User: Which surface of 3-hydroxyacyl-CoA dehydrogenase type-2 does this 67-residue minibinder cover?

Target: MIRLSAEEMMNNEPDEGGERGVIINTASVAAFEGQIGQVAYSASKGAVVGMTLPIARDLARHGIRVNTVAPGLFLTPLLEGLPEKVQNALAKSVPFPNRLGDPSDYAHMVAAIIENPMMNGEVVRIDGAIRMQP

Starting binder: MSDLDVESSREGPSFKLQHGGKTFFIYPLFDDDDDDDDDDDDEIIMEHLVELVEEAVKELAKRFRRQ

Modelled complex:
């Protein structure tokens, strides 16, 4: 719950710029182009996208930044369990770099958000320009 | 890494990081994505996101230790 995290962060001393902490939510490219049968999932991730800026504004007076990252297709233990042909087909659907994302790609964006206080209230897609098929 | 905490609650998992005297929370799920309209496909997709974020947090912790 974002409220519980914000309450904990309010106990921290702010840094020199007044920042106490950063909350990063996870959406999905499904928030933008859901597939057949994904209405509830797309709606839930669309809600995350839509709430990012208002929550960021509500928490700004406390020095708490709120951003959202929307991943595309990423390699995880779950996907590694799929047949290699399936993994290759998914990778080819990514226009560039023609591979599944690595968790380190996600981590790199999160680190950039943490290190840059001007990132607030933003939703960032990390998806290799994928547009999900219907 | 002393600055990485994984906390689970009734509101869902969260990953807590501390670096440079600041606290960071990363949420793989939002708003009780595990409600009663249980669909096996939705559960698999949400598990995938938790796995992605969990692996990414491990990489993030390594990055912060090098700084």

Advisor: It covers an exposed strand and the helices beside it. The binder's third strand pairs with the backbone of target Val22, Ile24 and Thr26, while its helix runs from the target's loop around Phe74 along the helix spanning Pro103 to Glu115. All structures and outcomes here are computed predictions, not measurements.

User: Each step is compared with the best design so far, the baseline. What do L29V, D41E and E59L do?

Advisor: The design ranks higher and becomes the baseline. On the binder's third strand, Leu29 only grazes target Lys45, whereas Val29 sits against Asn25, Thr26 and Val48 and makes a backbone hydrogen bond with Thr26. On the binder's helix, Leu59 adds target Ala107 to the Ser104 contact, and position 41 stays out of steady contact. Better nonpolar packing may contribute, but no substitution is isolated.

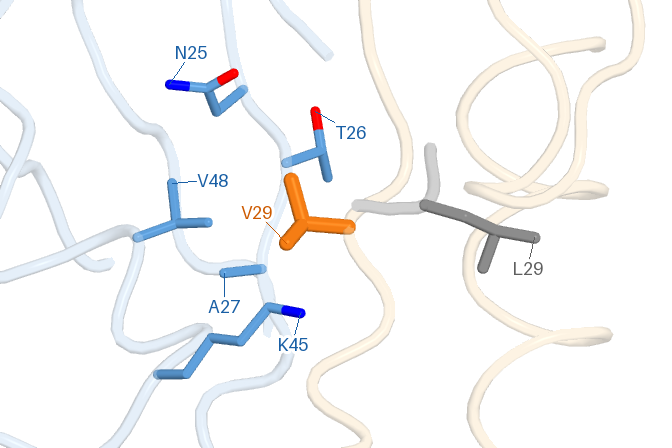
L29V with target Asn25, Thr26, Lys45 and Val48, showing the old side chain in gray, the new in orange and the target in blue. Throughout, dashed lines are the polar contacts of just the one model drawn; the description keeps to bonds found in a majority of the models.

User: What about F24V with E51Y?

Advisor: The rank is about the same, so the baseline stays. Binder Val24 still reaches target Val22 and Ile114 despite its smaller size. Binder Tyr51 lies against target Thr76 and Pro77 but lacks glutamate's hydrogen bonds to Thr76 and the Leu78 backbone. New hydrogen bonds from binder Lys22 and Thr23 might compensate.

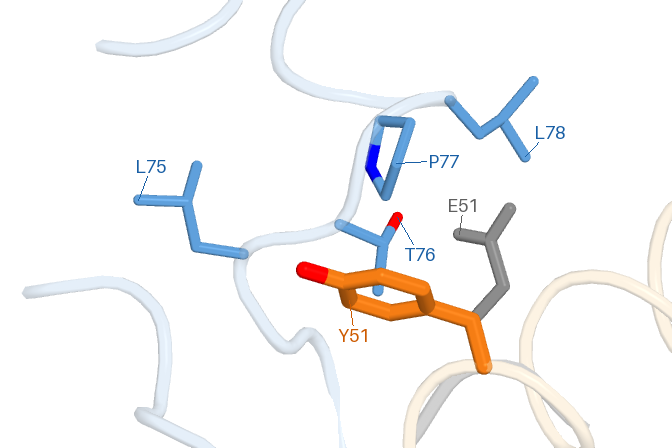
E51Y beside target Thr76, Pro77 and Leu78.

User: And F25L with L49I?

Advisor: They leave the ranking essentially unchanged, and neither is kept. Binder Leu25 preserves the strand pairing but trades the ring's contacts with target Ser5, Glu8 and Met9 for Ile23. On the binder's helix, position 49 shifts from target Ala27, Ser28 and Pro71 to Thr26 and Ser28. Both side chains remain hydrophobic, which may explain the tolerance.

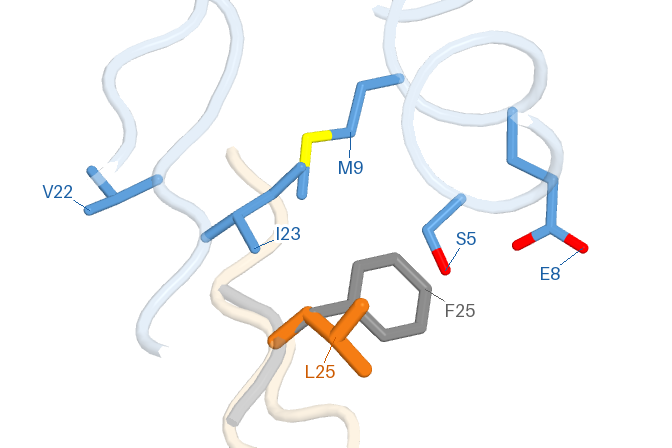
F25L among target Ser5, Glu8, Met9 and Ile23.

User: How do I26D and P28K fare?

Advisor: The design ranks level with the baseline, which stands. Both binder strand positions only brush the target before and after, 26 near target Ile24 and 28 near target Thr26. That may be why charges are tolerated, although binder Thr23 loses hydrogen bonds to target Asn12 and Val22.

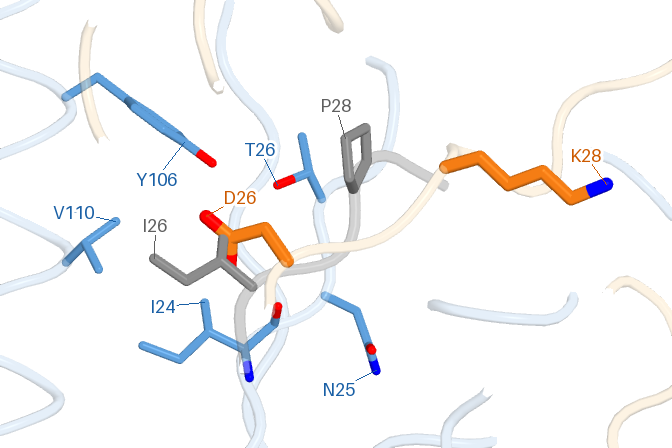
I26D and P28K with target Ile24, Asn25 and Thr26.

User: What happens with P28A and L59F?

Advisor: There is no real change in rank, and neither carries forward. Binder Ala28 is as marginal a contact as the proline. Binder Phe59 keeps target Ser104 and exchanges Ala107 for Pro103, so the ring seems merely to relocate the packing.

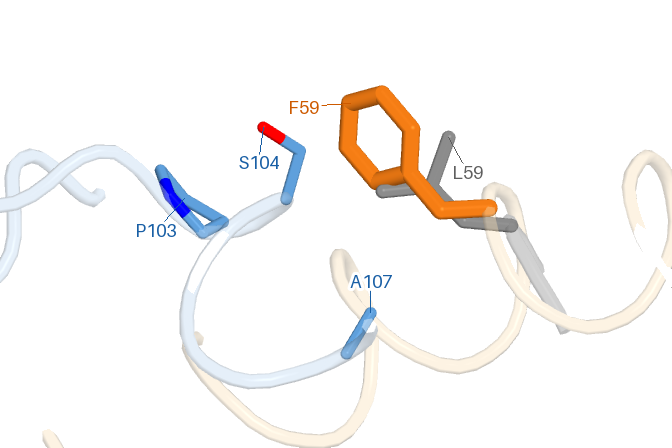
L59F near target Pro103, Ser104 and Ala107.

User: What does Y27R do alone?

Advisor: It ranks higher and joins the baseline. Binder Tyr27 lies against target Ile2, Ser5 and Ile23, hydrogen bonding to Ser5. Arginine retains the Ile2 contact and strand pairing but hydrogen bonds to target Asn25 instead. A long, flexible donor plausibly suits this polar spot on the target strand. Binder Thr23 also gains a backbone bond with target Arg20.

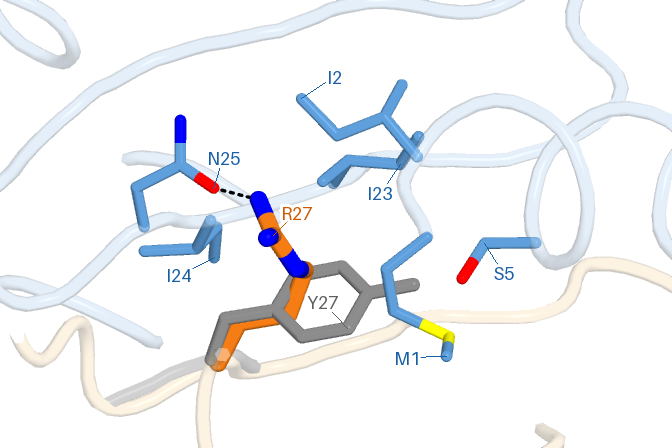
Y27R with target Ile2, Ser5, Ile23 and Asn25.

User: And F24Y together with F25I?

Advisor: This pair ranks higher, and both are kept. Binder Tyr24 touches target Val22 and Ile114, and binder Ile25 touches target Ser5, Met9 and Ile23, just as the phenylalanines do. The binder's helix gains contacts, including Leu60 with target Ile114, and loses others. Isoleucine's preference for strands could help, but the contacts offer no clear explanation.

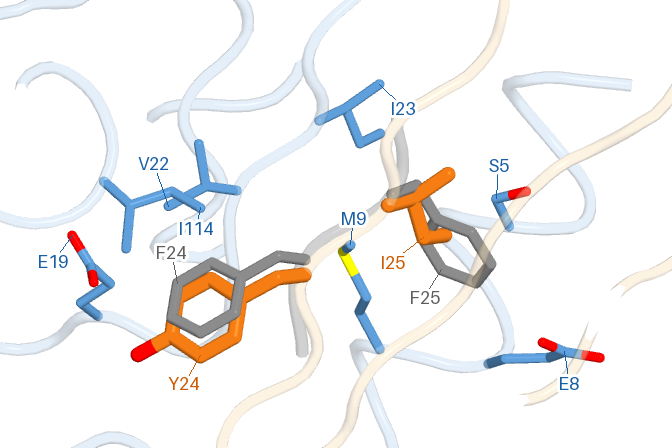
F24Y and F25I with target Met9, Val22, Ile23 and Ile114.

User: How about S9R and R27H?

Advisor: The result ranks lower, so both are dropped. Arg9, on the binder's first strand, forms a salt bridge with target Glu8, where serine only skims Met1. Binder His27 keeps the strand pairing but rests on target Met1 and loses the Asn25 hydrogen bond. That loss may outweigh the bridge, though this step cannot separate them.

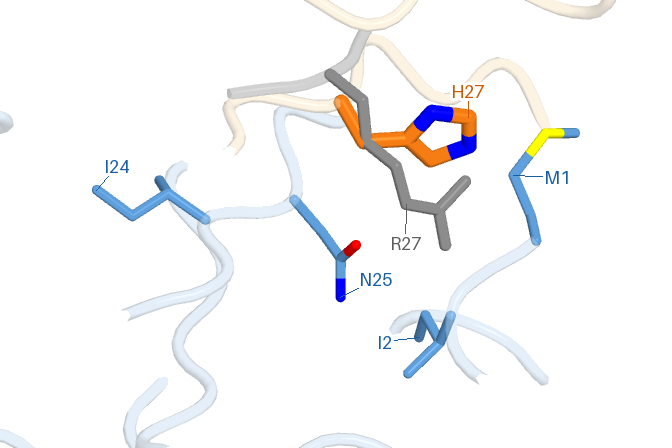
R27H beside target Met1, Ile24 and Asn25.

User: What comes of I25V, D31Y and V53Y?

Advisor: Together they rank lower, and the baseline holds. The shorter binder Val25 retains target Met9 but loses Ser5 and Ile23. Binder Tyr31 meets target Ser42 and Ser44 in place of aspartate's oppositely charged neighbor, Lys45. Binder Tyr53 adds target Tyr106 to Thr26. Thinner strand packing, lost charge pairing or extra bulk could each be responsible.

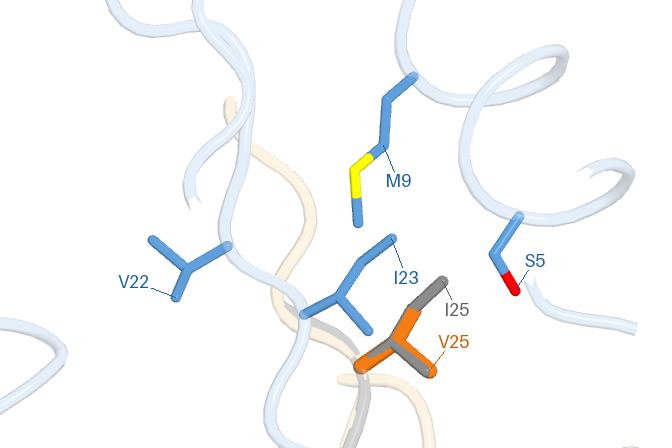
I25V with target Ser5, Met9 and Ile23.

User: And R27E, I44H and L49Y?

Advisor: This combination ranks lower and is discarded. Binder Glu27 gives up target Asn25 for Met1, while binder position 44 remains at the fringe of target Leu78. Binder Tyr49 leaves target Thr26 and hydrogen bonds to Ser28 and the Pro71 backbone. Losing arginine is a plausible cost, but the other substitutions may share the blame.

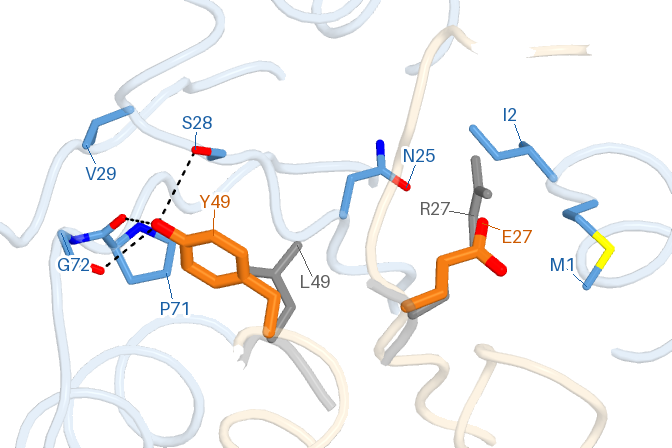
R27E and L49Y with target Met1, Asn25, Ser28 and Pro71.

User: What does E47Q do?

Advisor: It ranks about even, so the binder keeps Glu47. Either side chain at this helix position rests against target Leu78, suggesting that the contact does not depend on charge.

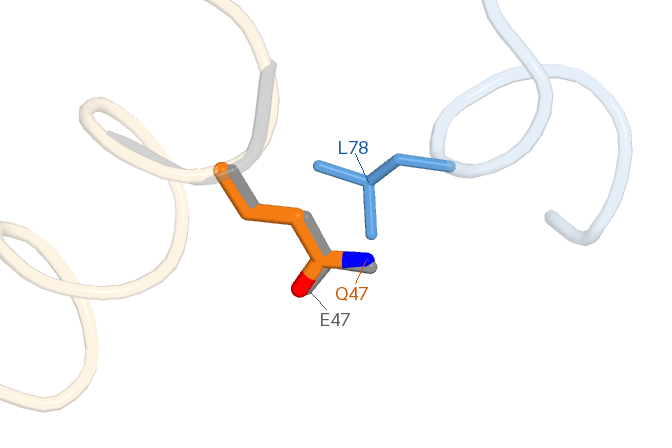
E47Q next to target Leu78.

User: How do L49A and R63T turn out?

Advisor: They rank lower and are not adopted. Binder Leu49 touches target Thr26, and binder Arg63 lies on target Ala111 and forms a salt bridge with Glu115. Neither shorter replacement holds a steady contact, so lost reach at either helix position, or both, probably matters.

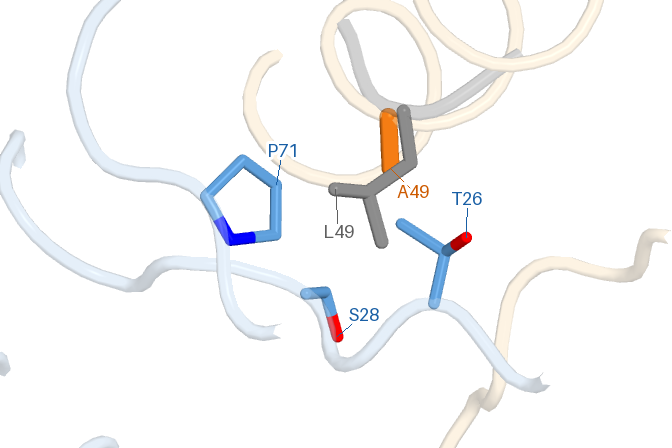
L49A near target Thr26, Ser28 and Pro71.

User: What about L52N?

Advisor: It ranks far lower, and leucine stays. Binder Leu52 nestles among target Pro71, Phe74, Thr76, Pro103 and Tyr106. With asparagine, the binder cannot be placed reliably, so there are no new contacts to describe. A polar amide is probably a poor match for this largely hydrophobic pocket.

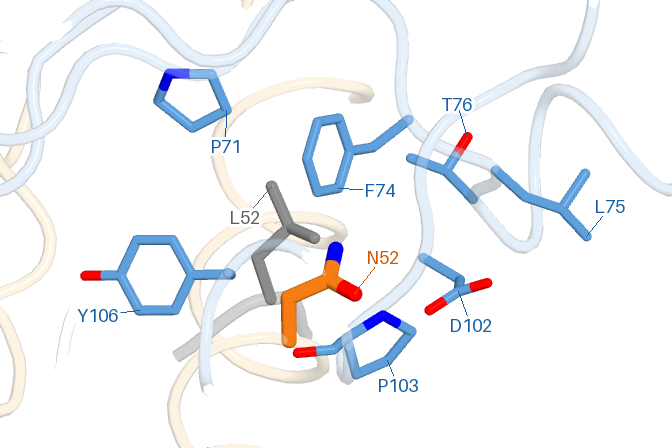
L52N with target Pro71, Phe74, Thr76, Pro103 and Tyr106.

User: And L49F with L60I?

Advisor: The pair ranks lower, leaving both leucines in place. Binder Phe49 moves from target Thr26 to Ala27 and Ser28, and binder Ile60 from target Ala111 and Ile114 to Ala107 and Val110. Both remain hydrophobic, so shape may be the issue: a ring is bulkier, and isoleucine branches close to the helix backbone.

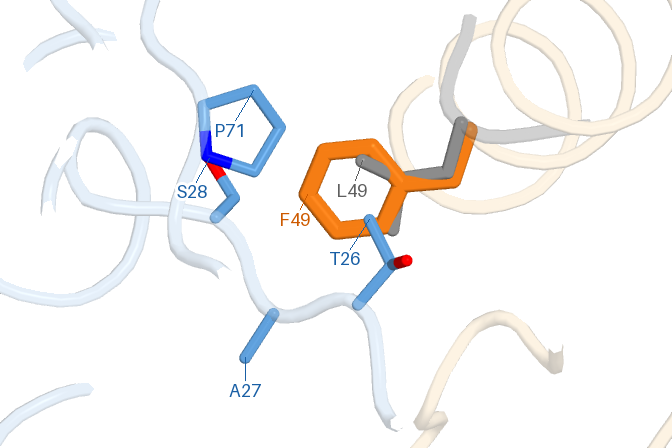
L49F beside target Thr26, Ala27 and Ser28.

User: What does R27H do by itself?

Advisor: Histidine ranks lower, so arginine remains. Binder His27 again preserves the backbone bonds to target Ile24 and Thr26 but touches Met1 in place of Asn25. This substitution is enough to lower the rank without S9R. Tyrosine and glutamate also lack the Asn25 hydrogen bond, supporting the inference that it gives arginine its advantage.

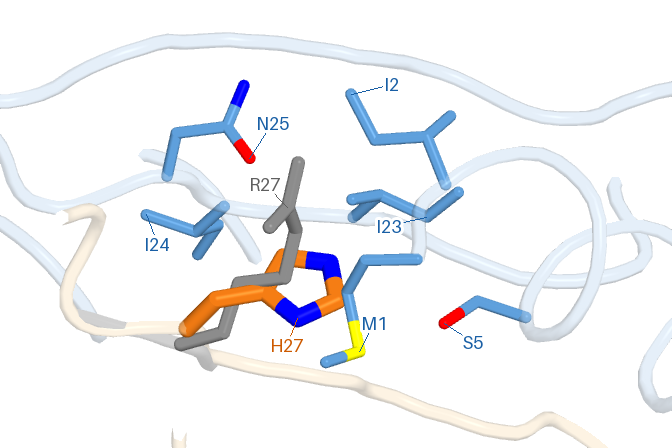
R27H with target Met1, Ile2, Ile24 and Asn25.

User: What happens with Q18E and V53S?

Advisor: The design ranks higher and becomes the baseline. Binder Ser53 hydrogen bonds to target Thr26, which valine simply leans on. On the binder's second strand, Gln18 has no steady contact, while Glu18 sits near target Glu8, normally an unfavorable pairing of like charges. The hydroxyl match at 53 is the likelier benefit, but it is not tested alone.

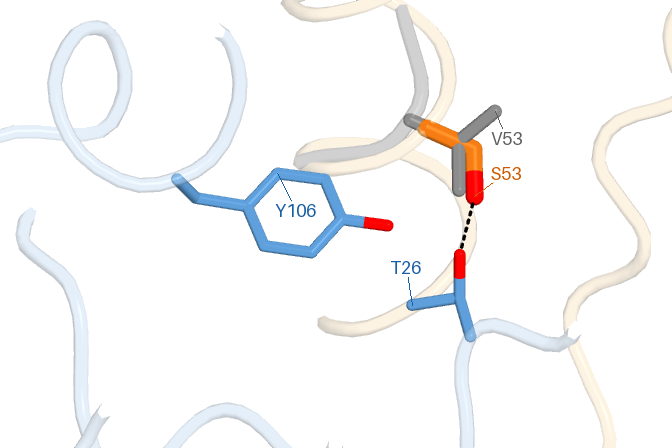
V53S near target Thr26 and Tyr106.

User: Which design is best overall?

Advisor: The best is this one: MSDLDVESSREGPSFKLEHGGKTYIIRPVFDDDDDDDDDDEDEIIMEHLVELSEEAVKLLAKRFRRQ

It carries Q18E, F24Y, F25I, Y27R, L29V, D41E, V53S and E59L. It ranks far higher than the start, and its interface is predicted with confidence.

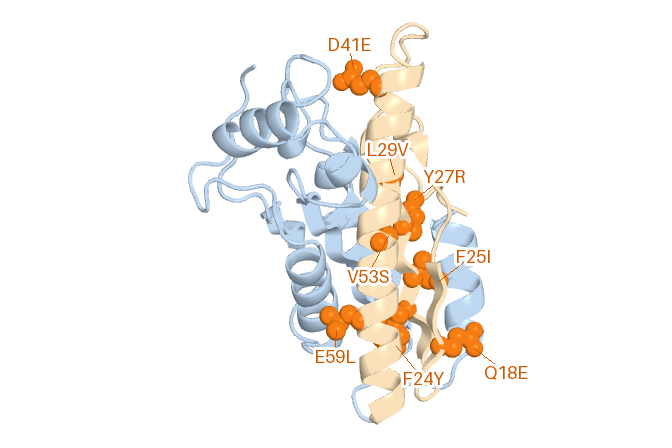
The whole final complex, with the target pale blue, the binder pale orange and side chains that differ from the start as orange spheres.

User: So what does this target want from a binder?

Advisor: The predictions favor a strand paired with the target backbone from Arg20 to Ser28, alongside a closely fitted helix. Single substitutions give the clearest support to two binder residues: Arg27, a long donor reaching target Asn25, and Leu52, a hydrophobic side chain in the pocket by target Phe74 and Tyr106.

Grouped substitutions more tentatively favor Tyr24 and the branched, nonpolar Ile25 and Val29 on the binder's strand. On its helix, they favor leucines at 49, 59 and 60, a small hydroxyl at 53 facing target Thr26, and arginine at 63 opposite target Glu115. Binder positions 26, 28 and 47 tolerate the changes tried.

The predictions argue most strongly against a polar residue like asparagine at binder position 52, then against replacing Arg27. With less certainty, they also disfavor shortening Ile25 or Arg63, and putting alanine or an aromatic ring at 49.